# Shaping a minibinder against a phenylalanine–tRNA ligase subunit

Our target comes from the alpha subunit of a Desulfovibrionaceae phenylalanine–tRNA ligase: MDNVKVQLENGDILEFSGELLSTASREVDHDARRSTVFEYRLFRRVDGEYLLVLDSYEKVRVRHFHLHFTALSDVQDYVSHDKGNEPLVRELFGAFHPGDDTEG

We begin with this 78-residue minibinder: RRLPEGVVRPIAAIAFDAGGRRYRAELLRVREDPARPERERVYLVLEDANGRVEIEVPPDEPLEDVLERAVAELLRQQ

Structure prediction before any mutation:
């Protein structure tokens, strides 16, 4: 367990004890001139809850979100509700399965 | 009346900040047709002392955009 610091939308810092489990990123193209890059960090808090931290970047606009979940499967369900996230789901949760990027 | 009838399963309680305020919402999975689990829809319920917003989360839209729309609608109700 580590002391984790995550930036909030208002410029303050969210600080908690937990462990970073995985990271992933995705780019979504809205149209020919507009795209957004999303960066996801999945933490397990010392209290046993999961925190999904989402940072989004659209040109110079940066947004910071964090979502609390009680079960890992609910995080998977949430991320998987968007079919465009299939590669992200594999990247984010691949570290938890024997057949994935465990060795490298 | 925005939430359709069906089997409702809570996914998550969400805490987030927008416009300098802290909001709490609930993300729900709704199965209107029990024979078609692949047709489940996701709704966001945002509620405070002054109002309640129930809004579908489209499968291809980022949640933060949906959250912003929900906050704007909640504030419009006030």

The site on the target includes a strand running from R61 to F69, a helix bearing D74, D77, Y78 and H81, and a loop with D82 and K83. Every structure here, and every verdict on binding, comes from computation rather than measurement. Each design adds swaps to the best one so far, which we call the template.

## The binder's sheet

We start with R9D, in the binder's first strand, where the arginine forms a salt bridge with target D74. The variant's affinity is estimated to be close to the template's. The aspartate finds no lasting partner, while binder A12 now rests on target D74, so the bridge seems dispensable here. We keep the template.

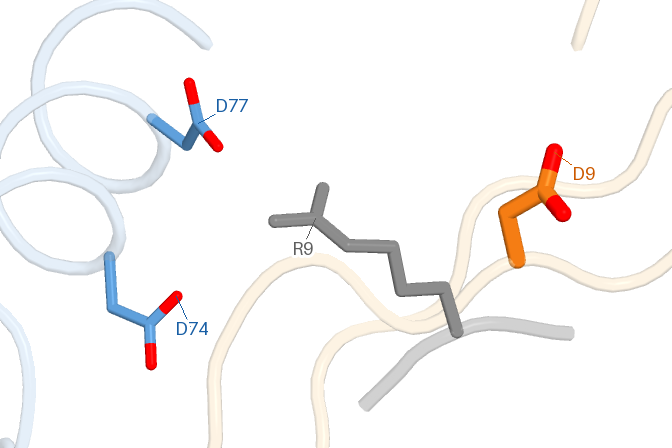
R9D beside target D74 and D77, with the old side chain gray, the new one orange and target residues blue. The close-ups each come from a single predicted structure, whose polar contacts are dashed; the text counts only contacts that most of the models share.

Next come I14L and L27F, on the first and second strands. The isoleucine lies against target L67, the leucine against target Y78. Predicted binding worsens, and no reliable pose emerges. Both swaps stay hydrophobic, so shape may matter, though we cannot tell at which position.

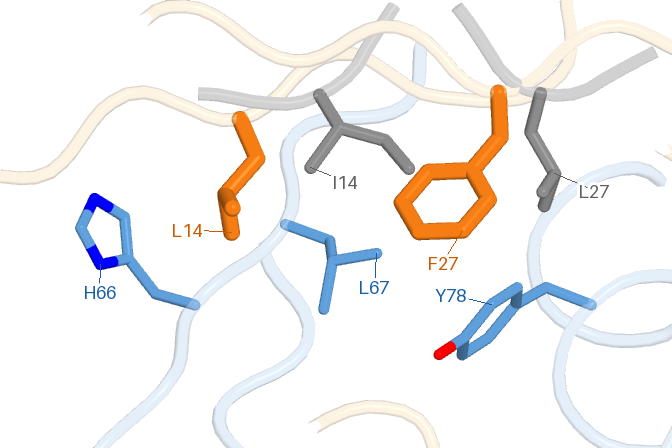
I14L and L27F with target H66, L67 and Y78.

Now take A12Y with F16L, both in the first strand. The alanine touches target F69, and the phenylalanine has no regular partner. In silico, the pair should lower affinity. The binder's placement is uncertain, so it is only a guess that tyrosine crowds a space suited to alanine.

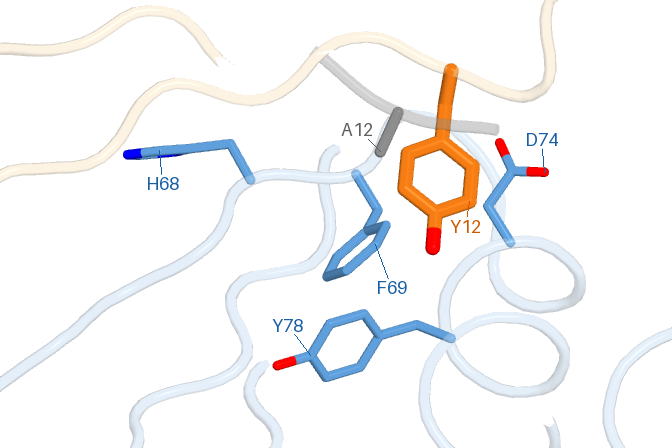
A12Y with target H68, F69, D74 and Y78.

## The binder's helix

This design combines P59V, E64F and E68Q. The loop proline grazes target H81, D82 and K83. Both helix glutamates form salt bridges with target R63, and binder E64 also hydrogen-bonds to target S56 and leans on target F65. Modelled binding is impaired, with no trustworthy pose. Removing both acids near the arginine may be costly, but the swaps cannot be separated.

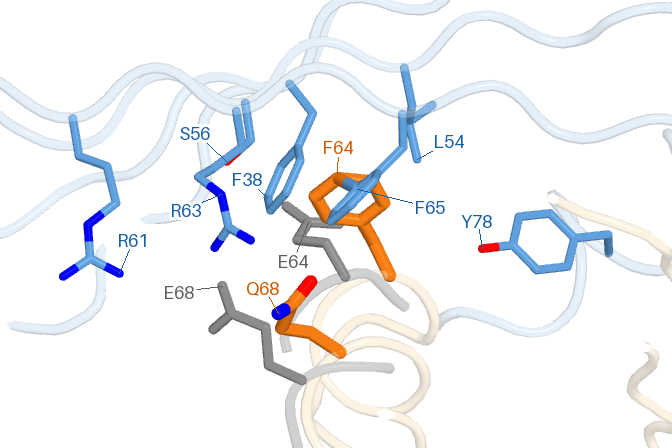
E64F and E68Q with target F38, L54, S56, R61, R63, F65 and Y78.

Then we have L63K, replacing a helix leucine that sits against target L67 and Y78. With it, the binder is predicted to become much tighter. The pose moves, and the lysine lies along target Y78 and H81, hydrogen-bonds to the Y78 backbone and forms a salt bridge with target D82. The backbone of binder A13 also bonds to target D74. Lysine's greasy stem and charged tip plausibly suit this arrangement, which becomes our template.

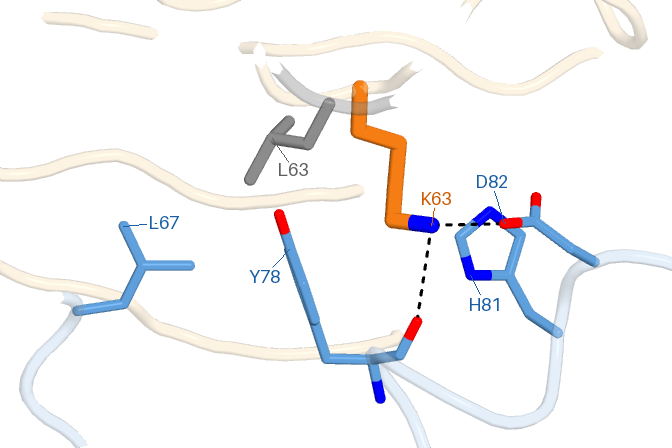
L63K with target L67, Y78, H81 and D82.

To it we add A18R, K63L and E64F. The loop alanine has no steady partner, the lysine makes the contacts we just saw, and the glutamate now touches target L54 and F65 and hydrogen-bonds to target Y78. Together, the swaps produce a predicted gain in binding. Binder L63 covers target Y78 and H81, its backbone bonding to target D82, while binder F64 settles among target F38, L54 and F65. The new arginine stays unengaged. An aromatic ring in that hydrophobic patch is an appealing explanation, though unproven, and E64F was also in an earlier design that fared worse. All three swaps carry forward.

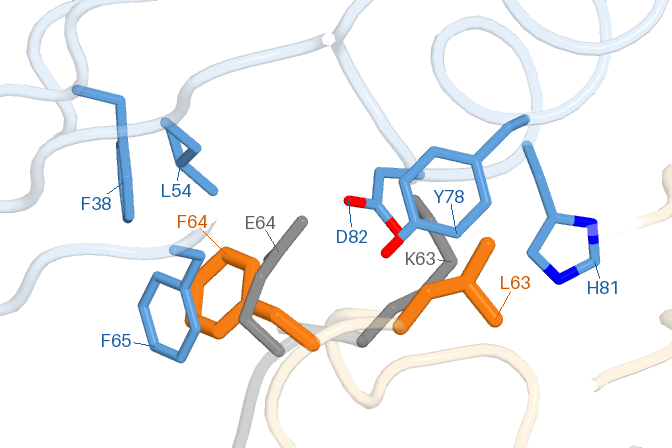
K63L and E64F with target F38, L54, F65, Y78, H81 and D82.

## The binder's first strand

Here we try P10R, I11T and F16R. The proline is unengaged, the isoleucine touches target D77, and the phenylalanine now rests on target L67. Affinity is estimated to fall below the template's. In a shifted pose, binder T11 hydrogen-bonds to target D77, binder R16 pairs backbone to backbone with target H66, and binder R10 finds no partner. Both binder positions 14 and 16 leave target L67, which may outweigh the polar gains.

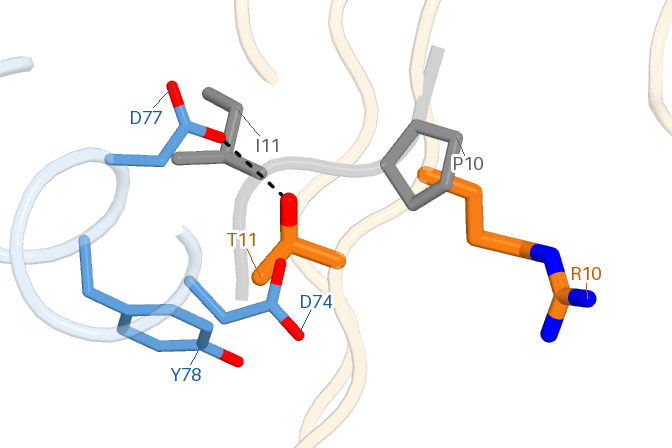
I11T and P10R with target D74, D77 and Y78, the old binder laid onto the new pose.

What about just I11T and F16R, replacing those same contacts with target D77 and L67? Predicted binding worsens sharply. The pose moves again: the threonine only touches target D77, and the arginine lies across target F65, H66 and L67 without backbone pairing. The bond from binder A13 to target D74 also goes. A charge on that largely hydrophobic surface may be poorly tolerated.

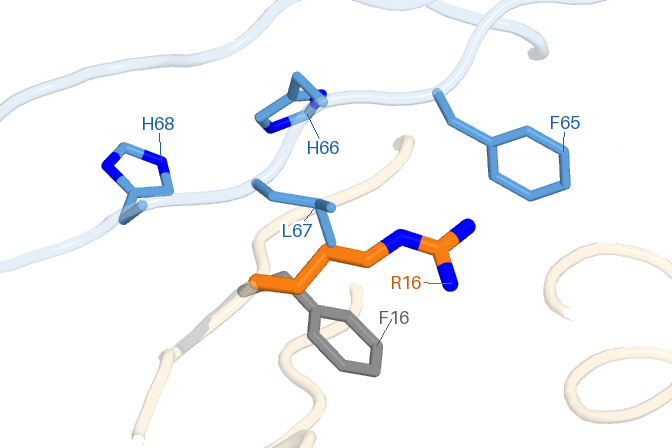
F16R with target F65, H66, L67 and H68.

Now F16R comes alone, replacing the ring on target L67. By calculation, it should lower affinity. The binder shifts, the arginine pairs with the backbone of target H66, and binder I14 leaves target L67. On this template, the pairing apparently does not repay the lost hydrophobic contact.

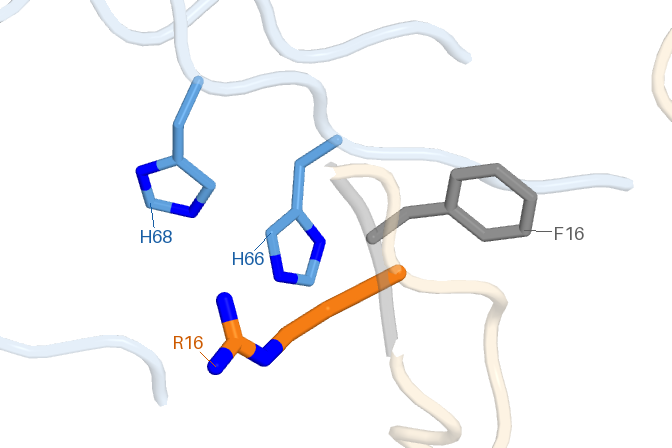
F16R with target H66 and H68, the old binder laid onto the new pose.

## The helix near target H81

We apply L63K to the current template, where the leucine covers target Y78 and H81 and bonds through its backbone to target D82. Modelled binding is severely impaired. The lysine again forms a salt bridge with target D82 and now hydrogen-bonds to target H81, while binder L67 loses target Y78. Those contacts hardly explain so large a drop. The same swap helped earlier, so its value seems to depend on context, perhaps the neighboring binder F64.

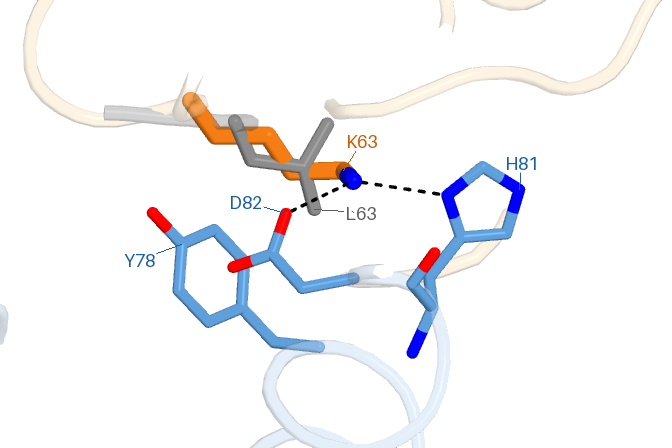
L63K with target Y78, H81 and D82.

## The binder's sheet and loops

Next, F16R is paired with A49P. The phenylalanine rests on target L67, and the loop alanine has no regular partner. The binder is expected to become much weaker. The pose shifts, with the arginine merely brushing target H66 and the proline unengaged. Binder I14 gains backbone pairing with target H68 but leaves target L67. Proline might act indirectly, by restricting the loop.

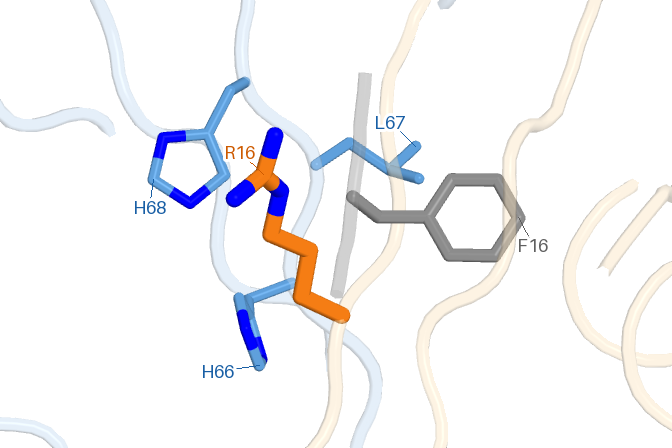
F16R with target H66, L67 and H68.

Another design joins A12V to F16R, replacing residues that touch target D74 and L67, respectively. The pair produces a large predicted loss in binding. No dependable pose is found, so contacts cannot tell us why.

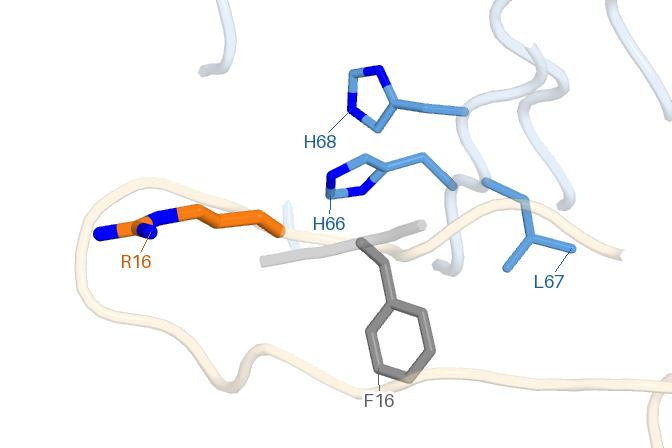
F16R with target H66, L67 and H68.

Now we combine I11T, A12V, F16R and A25L. The first three positions touch target D77, D74 and L67, respectively, while the second-strand alanine has no steady partner. Affinity is estimated to be higher than the template's. In a new pose, binder I14 and R16 pair with the backbones of target H68 and H66, as neighboring strands do in a sheet. The threonine touches target D74 and D77, the valine makes only glancing contact, and binder L25 reaches target L67. The leucine plausibly supplies the cover that positions 14 and 16 give up, although it is never tested alone. This becomes the template.

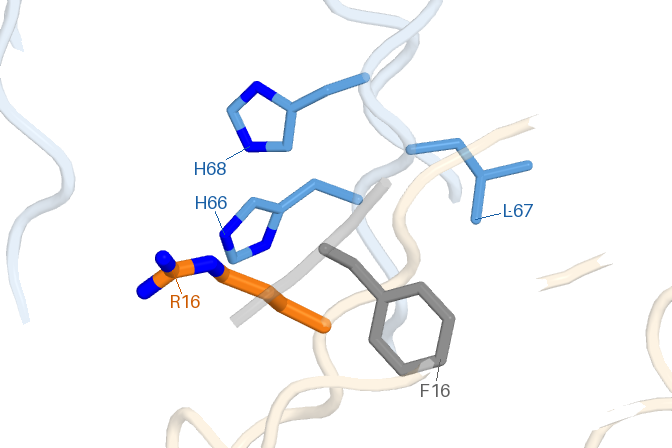
F16R with target H66, L67 and H68.

Then come P10R and R39E. The first-strand proline skims target D74, and the loop arginine has no lasting partner. Predicted binding improves. Neither new side chain does more at the interface than the old one, but binder R9 gains a hydrogen bond to the backbone of target S73, and binder T11 reaches target F69. The effect may be indirect, perhaps through a less constrained strand. We keep both swaps.

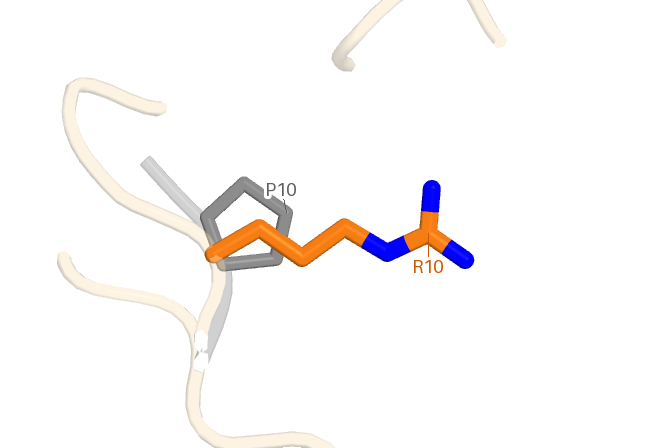
P10R, with no target residue close enough to be drawn.

Consider R10P, T11I, V12A and R16V. Binder R10 and V12 graze target D74, binder T11 hydrogen-bonds to target D74 and D77, and binder R16 pairs with target H66. In silico, these swaps should lower affinity substantially. Isoleucine touches target D77 but has no hydroxyl to offer, and valine lies on target F65 and L67 without the H66 pairing. The proline and alanine contribute little contact, and binder R9 loses target S73, D74 and D77. The thinner polar network probably contributes, so the template stands.

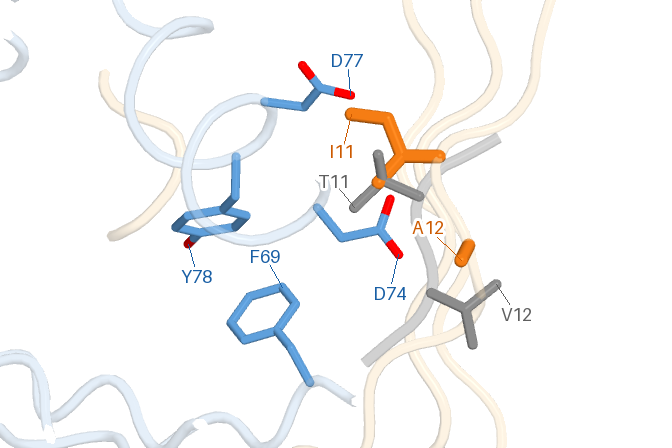
T11I and V12A with target F69, D74, D77 and Y78.

We turn to A13G, R16F and R18A. The alanine touches target F69, binder R16 pairs with target H66, and binder R18 now rests on target N10 and hydrogen-bonds to the backbone of target V62. Computed binding is greatly impaired, and no credible pose remains. Glycine may loosen the strand while the arginines' contacts are lost, but we cannot divide the blame.

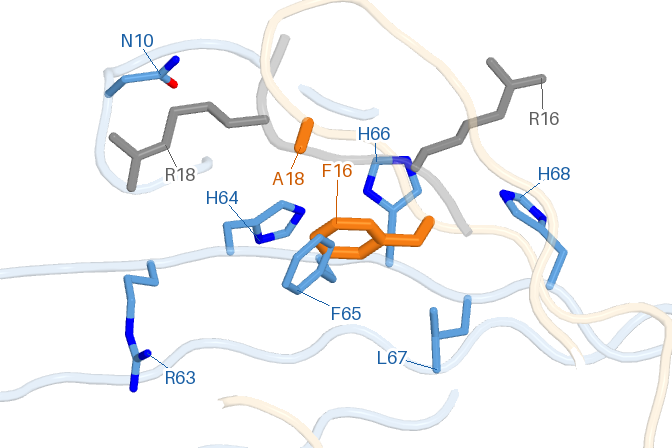
R16F and R18A with target N10 and R63 through H68, the variant laid onto the earlier design's pose.

## The whole interface

The best design is the template that gained P10R and R39E: RRLPEGVVRRTVAIARDRGGRRYRLELLRVREDPARPEEERVYLVLEDANGRVEIEVPPDEPLFDVLERAVAELLRQQ

It also carries I11T, A12V, F16R, A18R, A25L and E64F. Its modelled interface is confident, and it is predicted to bind far better than our starting design.

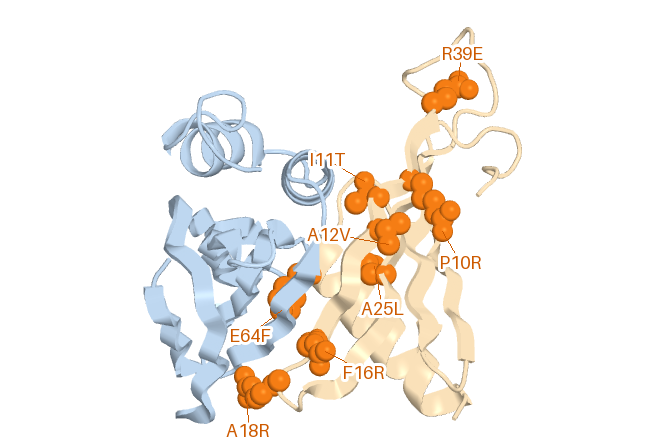
The final complex, target pale blue and binder pale orange, with side chains that differ from the start as orange spheres.

So what does this target want? The predictions favor a binder strand that pairs with target H66 and H68 through positions 14 and 16, together with hydrophobic cover for target L67, here from binder L25. Toward the acidic target D74 and D77, they favor hydrogen-bond donors and positive charge, supplied by binder R9, T11 and R29. Binder A13 rests on target F69, and binder R18 reaches the target's backbone at V62.

On the binder's helix, they favor an aromatic residue at 64 against target F38, L54 and F65, with leucine at 63 over target Y78 and H81. Acids at binder positions 65 and 68 complement target R63. Most of these residues are supported as a group rather than individually.

The predictions argue against lysine at binder position 63 in this setting, arginine at 16 without a replacement hydrophobic contact to target L67, and stripping several polar side chains from the first strand at once.